User: A leucine in a loop near the end of the target, a DNA ligase, offers a nanobody a hydrophobic handhold.

The target sequence is: MAKHDLREYRDKRRSSNTSEPMGDASASEPSGDASTTGKRGKAEEPVFVIQRHEATNLHFDFRLEIDGVLVSWAVPKGPSLDPSTKRLAHRTEDHPLDYADFEGRIGEGYGAGTVIVWDTGTFANATEIDGDSVSASQGLDDGHLVVDLHGEKLSGAFALTQTKLNGDPANWLLVKVDDSGADRRRKPTSTQNESVLSGRGNDDI

The starting nanobody is: QVQLVESGGGLVQPGRSLRLSCAASGYTIRYASLAWYRQAPGKQRELVASILTGRRISYADSVKGRFTISRDNGKNTVYLQMNSLKPEDTAVYYCNVGSLQYWGQGTQVTVSS

The two are predicted to dock like this:
């Protein structure tokens, strides 16, 4: 059984009239008849996106391209630049890659509210377990990821670590690594709430 | 408001080249999914070329090696360089931004003797 498929994503959206991408031919595979350069081993850096989702409760969706999908966490308070701050990150269903630039209003049903792309860019996997570099896919399986973000608002490394509490594999923590991208004073989730794509805020959607 | 303005279409002889442009305003293309689609008379609209999430480039088999999608982030403009044009490339070409969210009005390309 494929580790990352979009069945849960699609199931939650089939009963609603949504404008969200469904991830058909473009989710984890080339579009149409297009060919890719993947055969030559020339790798593109994977994408990250952080979407600000103003629903019943505000949260940020932290998404990483791993194995052809957007592995996703809901982060109610959003990422922090302060390495001493631990943010709850609840893993949610994987999303299709073409969701990475989605902005819009989600009507009634699952996830109703407005969505903007708060930050985006690429990331480099920096995950080490017991001193050994491991892939992002392996880090995800082992419950520990470190990703070095190259975004418009965020830069530097963030760690995602699965908690041991209650046995729930969806419960993780998001923590800023203390590097040149850290900043104990700036709170971009409070002060920089416009889309990096359109310049709009959630109220403008 | 997002606006996409295509240009560069026209009538050309087989074997010649055209360059299509799509200037975007109200939207930053640097991180966006970008695509060119085309629709010939009596046929469904089909994907020609794409840049997924600003980075991953793909082409339809029918244009591979002849067409090149590119962008200029400073001009916020998407391009399609079309070389070695064939009569089968005759179509209205559409710029698409934001994974099917925003479309231009289209520009006609006609390849004929």
């Amino acid at each position: 059984m494929a580790k990352h498929d979009l069945r849960e994503y699609r199931d939650k959206r089939r009963s609603s009239n949504t404008s969200e991408p469904m991830g058909d031919a473009s989710a984890s595979e080339p579009s149409g008849d297009a060919s890719t350069t993947g055969k030559r081993g020339k790798a593109e850096e994977p994408v990250f996106v952080i979407q600000r989702h103003e629903a019943t409760n505000l949260h940020f969706d932290f998404r990483l391209e791993i194995d052809g999908v957007l592995v996703s966490w809901a982060v109610p308070k959003g990422p922090s630049l302060d390495p001493s701050t631990k943010r709850l990150a609840h893993r949610t269903e994987d999303h299709p890659l073409d969701y990475a630039d989605f902005e819009g209003r989600i009507g009634e049903g699952y996830g109703a509210g407005t969505v903007i792309v708060w930050d985006t860019g690429t990331f480099a996997n920096a995950t080490e377990i017991d001193g050994d570099s491991v892939s992002a896919s392996q880090g995800l399986d082992d419950g520990h990821l470190v990703v070095d973000l190259h975004g418009e608002k965020l830069s530097g490394a963030f760690a995602l670590t699965q908690t041991k509490l209650n046995g729930d594999p969806a419960n993780w923590l998001l923590v800023k690594v203390d590097d040149s991208g850290a900043d104990r004073r700036r709170k971009p989730t409070s002060t920089q709430n416009e889309s990096v794509l359109s310049g709009r805020g959630n109220d403008d959607i | 408001q997002v606006q996409l303005v295509e240009s560069g279409g026209g009538l050309v002889q087989p074997g010649r080249s055209l360059r299509l442009s799509c200037a975007a305003s109200g939207y930053t293309i640097r991180y966006a999914s970008l695509a060119w689609y085309r629709q010939a008379p009596g046929k469904q609209r089909e994907l020609v070329a794409s840049i997924l999430t600003g980075r991953r480039i793909s082409y339809a088999d029918s244009v591979k090696g002849r067409f090149t999608i590119s962008r200029d982030n400073g001009k916020n403009t998407v391009y399609l360089q079309m070389n070695s044009l064939k009569p089968e490339d005759t179509a209205v070409y559409y710029c698409n931004v934001g994974s099917l969210q925003y479309w231009g009005q289209g520009t006609q390309v006609t390849v004929s003797s």

How does this binder sit?

Expert: The structures are computed, and so is every verdict on whether a change strengthens, weakens or maintains binding; nothing is measured. Numbering runs sequentially along each chain, without an antibody scheme. In CDR1, Tyr27, Thr28 and Tyr31 gather around that leucine, the target's Leu197. In CDR2, Arg55 and Arg56 form salt bridges with target Glu65, while CDR3 hydrogen-bonds to target Asp98, Asp101 and Glu103.

User: What does p.Gly26Lys/p.Arg56Tyr do to the binder?

Expert: It is predicted to boost binding and becomes the running best. In CDR2, Tyr56 trades arginine's salt bridge with target Glu65 for a hydrogen bond and rests against Glu29, Pro30 and Leu97 as the pose shifts. In CDR1, Lys26 only grazes the target. The ring's added packing is a plausible cause, though the substitutions arrive together.

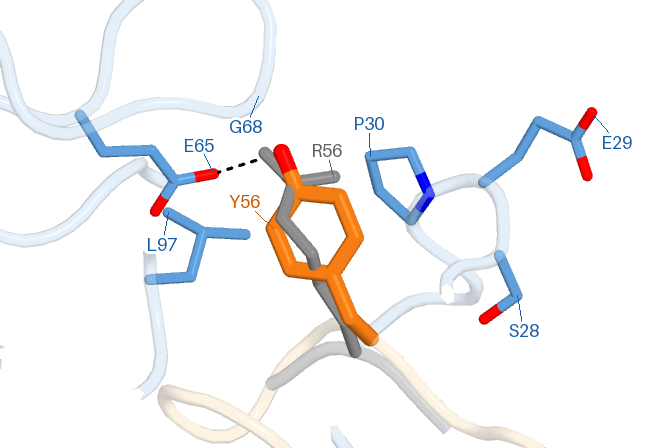
p.Arg56Tyr near target Glu29, Pro30, Glu65 and Leu97, with the old binder laid onto the new pose, the old side chain gray, the new orange and target residues blue. The close-ups each come from a single predicted structure, whose polar contacts are dashed; the description keeps to bonds found in a majority of the models.

User: How about p.Ser33Tyr/p.Arg55Tyr?

Expert: This mutant scores far below the running best and is dropped. No reliable pose emerges. Previously, Ser33 in CDR1 hydrogen-bonded to target Asp101, and Arg55 paired with Glu65. Added bulk or lost charge could be responsible.

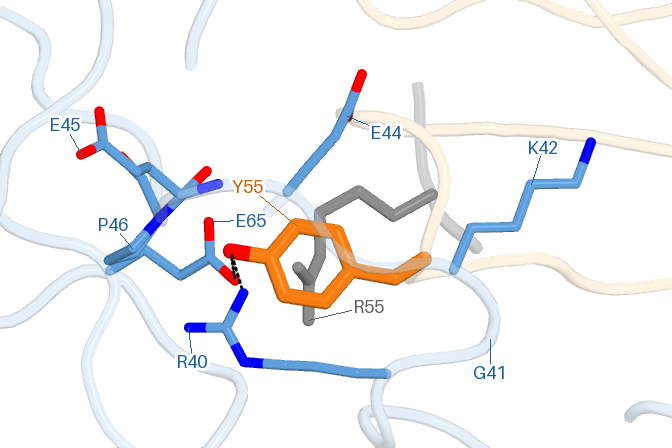
p.Arg55Tyr with target Glu44, Glu45, Pro46 and Glu65.

User: And p.Thr28Arg/p.Arg55Lys?

Expert: The pair scores above the running best and replaces it. Arg28 keeps threonine's backbone hydrogen bond with target Leu197, adding a salt bridge to Glu152 and a hydrogen bond to the Val196 backbone. Lys55 preserves the salt bridge with Glu65. Meeting a second glutamate with a positive charge probably helps, although neither substitution is tested alone.

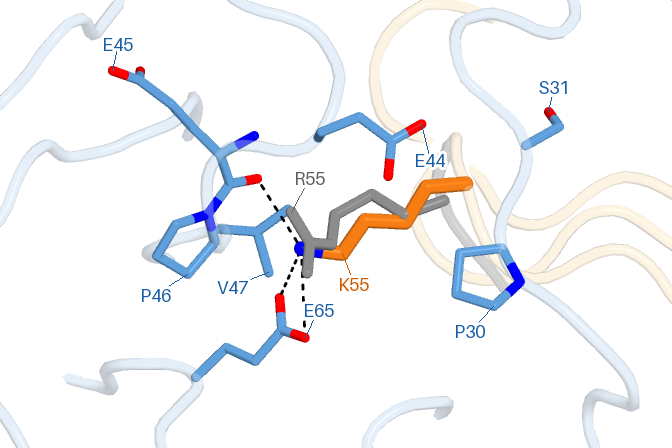
p.Arg55Lys with target Ser31, Glu44, Glu45 and Glu65.

User: What happens with p.Lys26Asn?

Expert: Predicted binding is essentially unchanged, so Lys26 stays. Both side chains merely brush target Leu197 and Ser198, suggesting that charge matters little at this edge of CDR1.

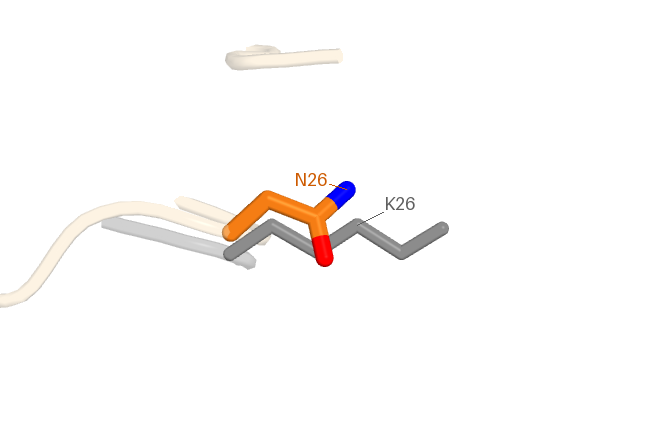
p.Lys26Asn, with no target residue close enough to be drawn.

User: What about p.Tyr27Ile/p.Ile57Pro, in CDR1 and CDR2?

Expert: It is predicted to diminish binding and is set aside. Ile27 still touches target Leu197 but loses tyrosine's contact with Ser198. Ile57 had a backbone hydrogen bond with target Glu29, whereas proline, which lacks an amide hydrogen, makes no lasting contact. The pose moves, and either loss could contribute.

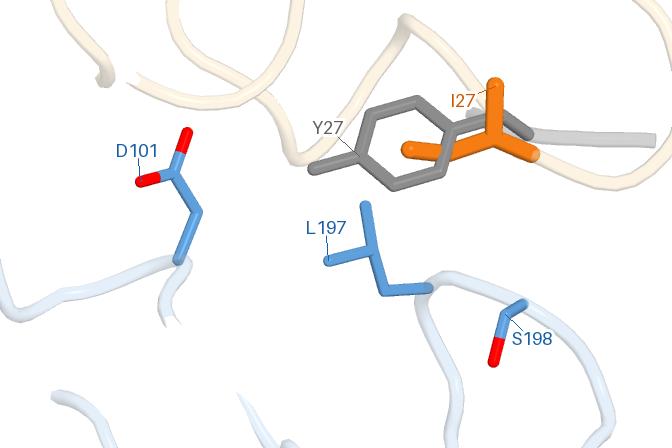
p.Tyr27Ile with target Asp101, Leu197 and Ser198.

User: Does p.Ala32Thr in CDR1 change anything?

Expert: It scores about level with the running best, and Ala32 remains. Alanine scarcely reaches target Asp101, while threonine sits against both Asp101 and Leu197. However, the binder's Tyr31 loses its contact with Leu197, so gain and loss may cancel.

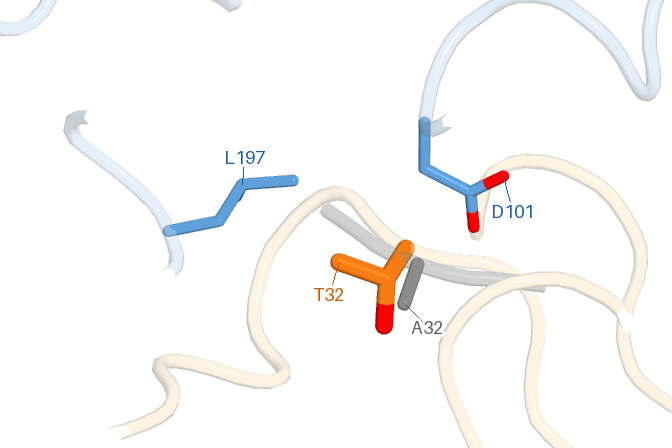
p.Ala32Thr with target Asp101 and Leu197.

User: And p.Ile57Leu?

Expert: Binding is predicted to hold steady, so Ile57 is kept. Leucine retains the backbone hydrogen bond with target Glu29, adds backbone bonding to Ser28 and touches Ser31. These extra contacts, on a probably flexible stretch rich in small and polar residues, bring no evident benefit.

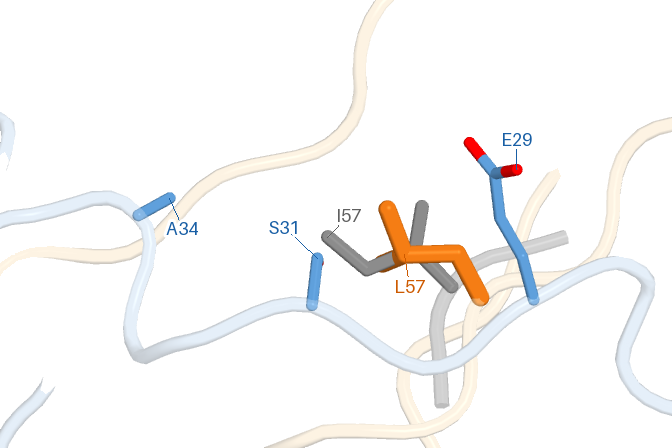
p.Ile57Leu with target Glu29, Ser31 and Ala34.

User: How does p.Tyr27Trp/p.Gly98Glu fare?

Expert: It is predicted to diminish binding sharply and is discarded. The mutant has no dependable pose, so explanations are tentative. Tryptophan may be too large for tyrosine's place against target Leu197 and Ser198. In CDR3, Gly98 lay just within reach of target Asp101, where a glutamate could be repelled.

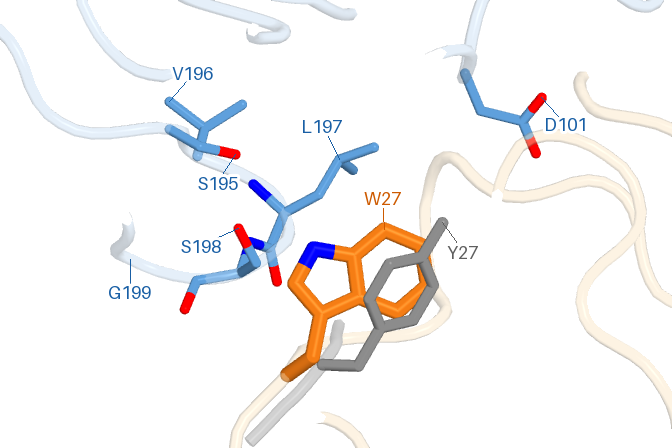
p.Tyr27Trp laid onto the earlier design's pose, near target Asp101, Leu197 and Ser198.

User: What of p.Tyr27Phe/p.Tyr56Ser?

Expert: This mutant falls far below the running best in score, and both tyrosines stay. Phe27 keeps target Leu197 but loses Ser198. In a shifted pose, Ser56 contacts target Arg40 and Glu44, giving up Glu65 and Leu97. The binder's Leu52 and Thr53 also leave Leu97, suggesting that the ring at 56 helps seat CDR2, although Phe27 may share the blame.

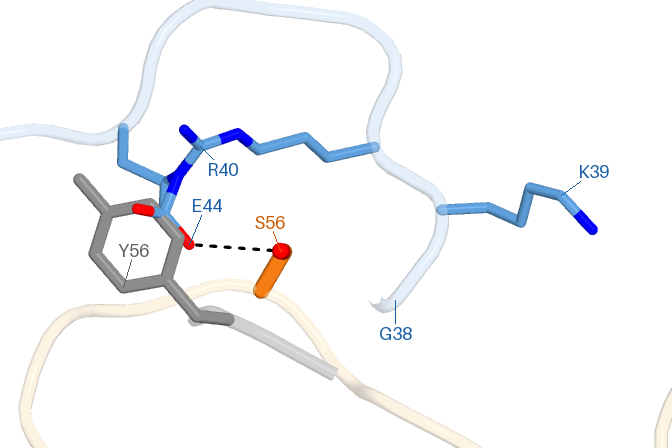
p.Tyr56Ser near target Arg40 and Glu44, with the old binder laid onto the new pose.

User: And p.Ile57Tyr/p.Gln101Tyr?

Expert: It scores below the running best and is not kept. Tyr57 touches target Ser31 but lacks the backbone bond to Glu29. In CDR3, Gln101 hydrogen-bonded to the backbone of target Asp101 and Glu103 and lay against Phe102; its replacement only skims Glu103 and Gly104. A rigid ring seems a poor stand-in for that flexible amide, though both positions lose bonds.

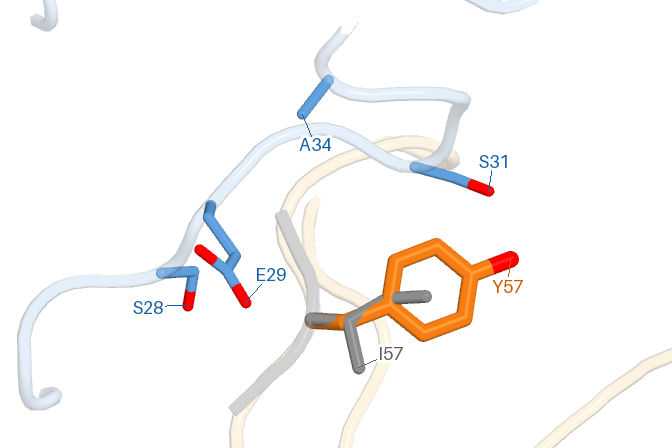
p.Ile57Tyr with target Ser28, Glu29 and Ser31.

User: What does p.Thr53Val in CDR2 do?

Expert: This substitution is predicted to boost binding, and the mutant becomes the running best. Valine contacts the same target residues as threonine, Val47 and Leu97, though the pose shifts. The contacts alone do not explain the gain, but exchanging a hydroxyl for a methyl plausibly suits these hydrophobic neighbors, since burying a hydroxyl means stripping away its water.

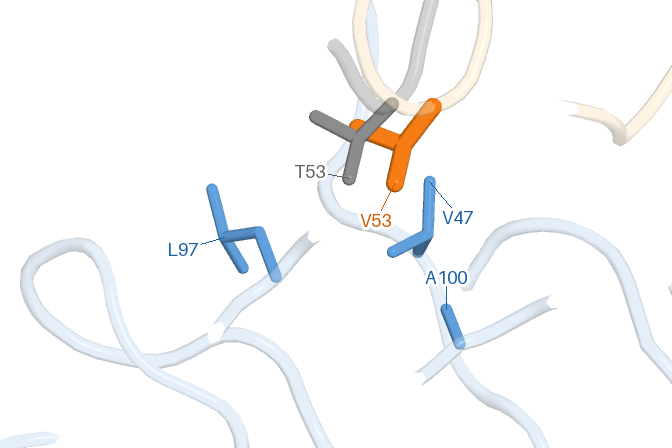
p.Thr53Val with target Val47, Leu97 and Ala100.

User: How about p.Lys55Leu/p.Tyr102Trp?

Expert: Together they are predicted to diminish binding, and neither is adopted. Leu55 touches target Val47 but cannot replace lysine's salt bridge to Glu65, and the bond to the Glu45 backbone goes too. In CDR3, Trp102 loses tyrosine's hydrogen bond to target Arg200. As the pose moves, the binder's Val53 and Tyr56 leave Leu97. The new hydrophobic contact apparently fails to repay these losses.

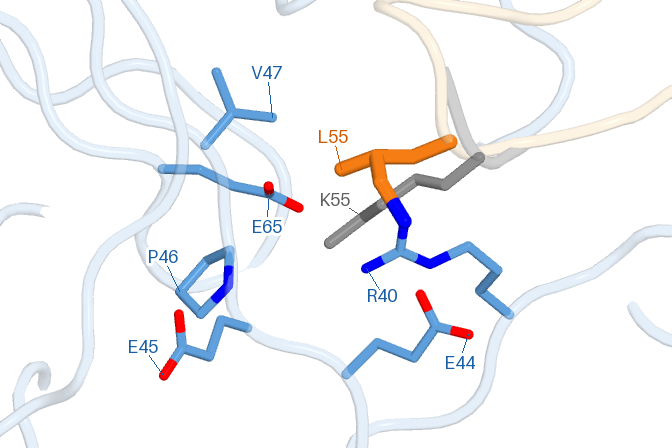
p.Lys55Leu with target Glu45, Val47 and Glu65.

User: And p.Ser58Asn, also on the CDR2 side?

Expert: Its score roughly matches the running best, which stays as it is. Serine grazes target Ser28 and Glu29; asparagine, in a shifted pose, grazes Ser26 and Ser28. Neither forms a firm contact, consistent with a peripheral position.

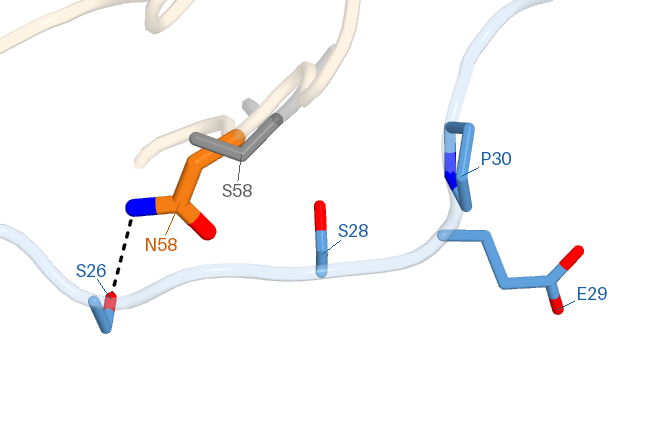
p.Ser58Asn with target Ser26, Ser28 and Glu29.

User: What happens with p.Tyr27Ser/p.Tyr102Phe?

Expert: A large drop in binding is predicted, and the mutant is dropped. Little Ser27 hardly reaches target Leu197, where tyrosine covered both Leu197 and Ser198. Phe102 lacks the hydroxyl for bonding to target Arg200. The pose shifts, and the binder's Arg28 loses its bond to Val196, so the whole grip on this target loop appears looser.

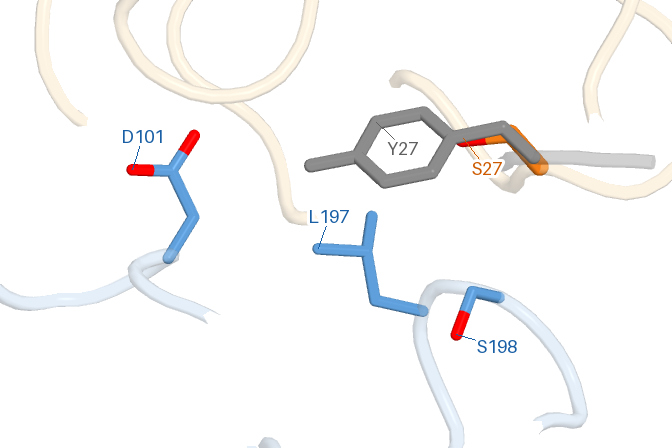
p.Tyr27Ser with target Asp101, Leu197 and Ser198.

User: And p.Tyr31His/p.Ser58Arg?

Expert: It scores about the same as the running best and is not carried forward. His31 keeps tyrosine's hydrogen bond to target Glu152 and its contact with Thr120, while giving up Gly121 and Leu197. Arg58, like serine, stays at the fringe. A smaller ring may suffice at 31 when it still bonds to the glutamate.

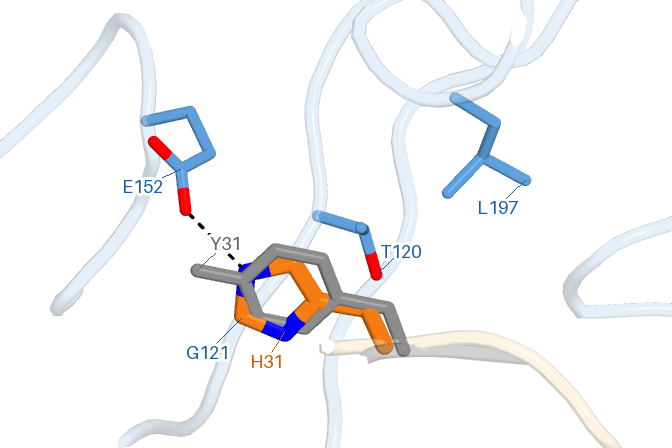
p.Tyr31His with target Thr120, Gly121, Glu152 and Leu197.

User: What about p.Tyr56Thr/p.Ser99Phe?

Expert: This mutant scores far below the running best and is set aside. Thr56 has no stable contact, forfeiting tyrosine's hold on target Glu65 and Leu97. In CDR3, Phe99 lies against target Pro21, Ala25 and Asp98 but loses serine's hydrogen bonds to Asp101 and the Asp98 backbone. The binder's Leu52 and Val53 also leave Leu97, echoing the mutant with serine at 56, though either substitution could drive the decline.

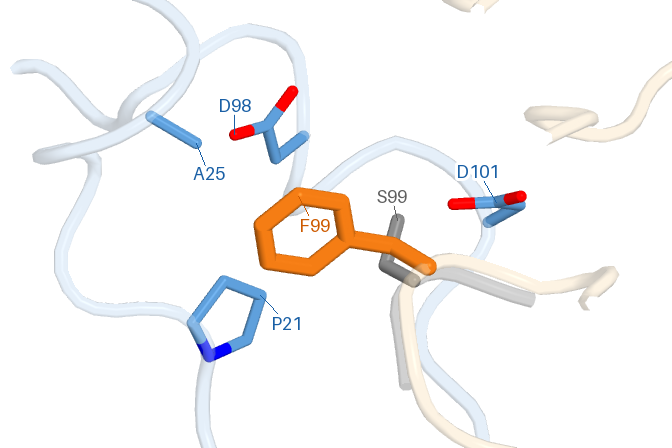
p.Ser99Phe with target Pro21, Ala25, Asp98 and Asp101.

User: And p.Tyr27His/p.Tyr31Leu?

Expert: It is predicted to diminish binding, so the running best stands. His27 touches target Leu197 but not Ser198. Leu31 keeps Thr120 and Gly121, yet loses Leu197 and cannot hydrogen-bond to Glu152. The binder's Arg30 picks up a salt bridge with Glu152 in the shifted pose, apparently without making up the difference.

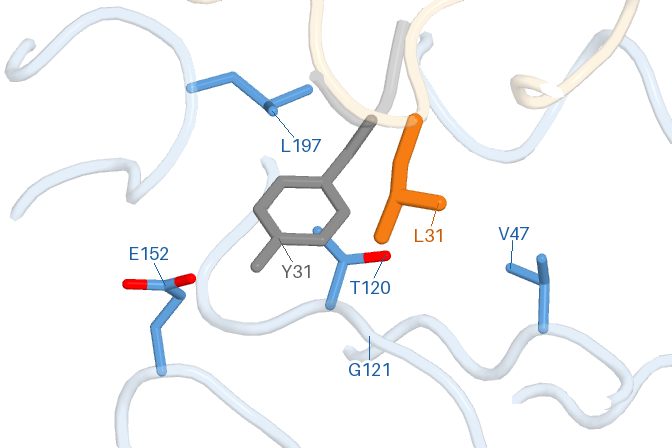
p.Tyr31Leu with target Thr120, Gly121, Glu152 and Leu197.

User: Which design comes out best overall?

Expert: The one carrying p.Gly26Lys/p.Thr28Arg/p.Thr53Val/p.Arg55Lys/p.Arg56Tyr. It scores far above the starting nanobody, and its interface is predicted with confidence.

Its sequence is: QVQLVESGGGLVQPGRSLRLSCAASKYRIRYASLAWYRQAPGKQRELVASILVGKYISYADSVKGRFTISRDNGKNTVYLQMNSLKPEDTAVYYCNVGSLQYWGQGTQVTVSS

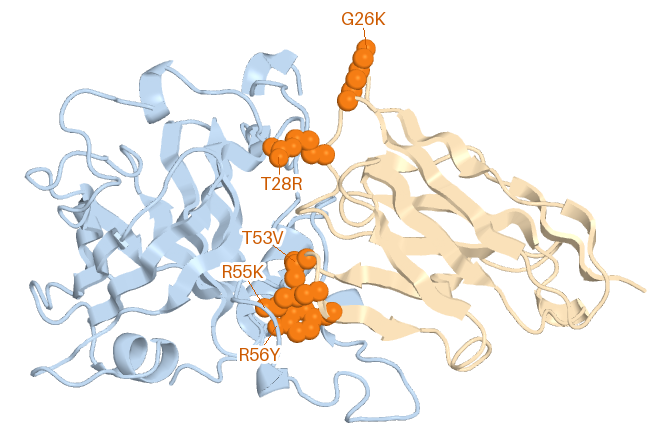
The whole final complex, with the target pale blue, the binder pale orange and side chains that differ from the start as orange spheres.

User: So what does this target want from a binder?

Expert: The predictions favor positive charges and hydrogen-bond donors for its acidic residues, with hydrophobic packing around its Leu97 and Leu197. In CDR1, that means Tyr27 against target Leu197 and Ser198, Arg28 paired with Glu152, and a hydrogen-bonding ring at 31, tyrosine or perhaps histidine. In CDR2, they favor hydrophobic Leu52 and Val53 on target Leu97, a positive side chain at 55 for Glu65, and Tyr56 reaching both. In CDR3, polar Ser99, Gln101 and Tyr102 supply hydrogen bonds to target Asp98, Asp101, Glu103 and Arg200. Binder positions 26, 32 and 58 tolerate the changes tried, and 57 accepts leucine.

The predictions disfavor replacing the binder's Tyr27, shrinking 56, removing the charge at 55, placing proline or tyrosine at 57, acid at 98 or large rings at 33, 99 and 101, and losing the hydroxyl at 102. All those cautions come from paired substitutions, so individual blame is uncertain; only valine at 53 shows a predicted gain by itself.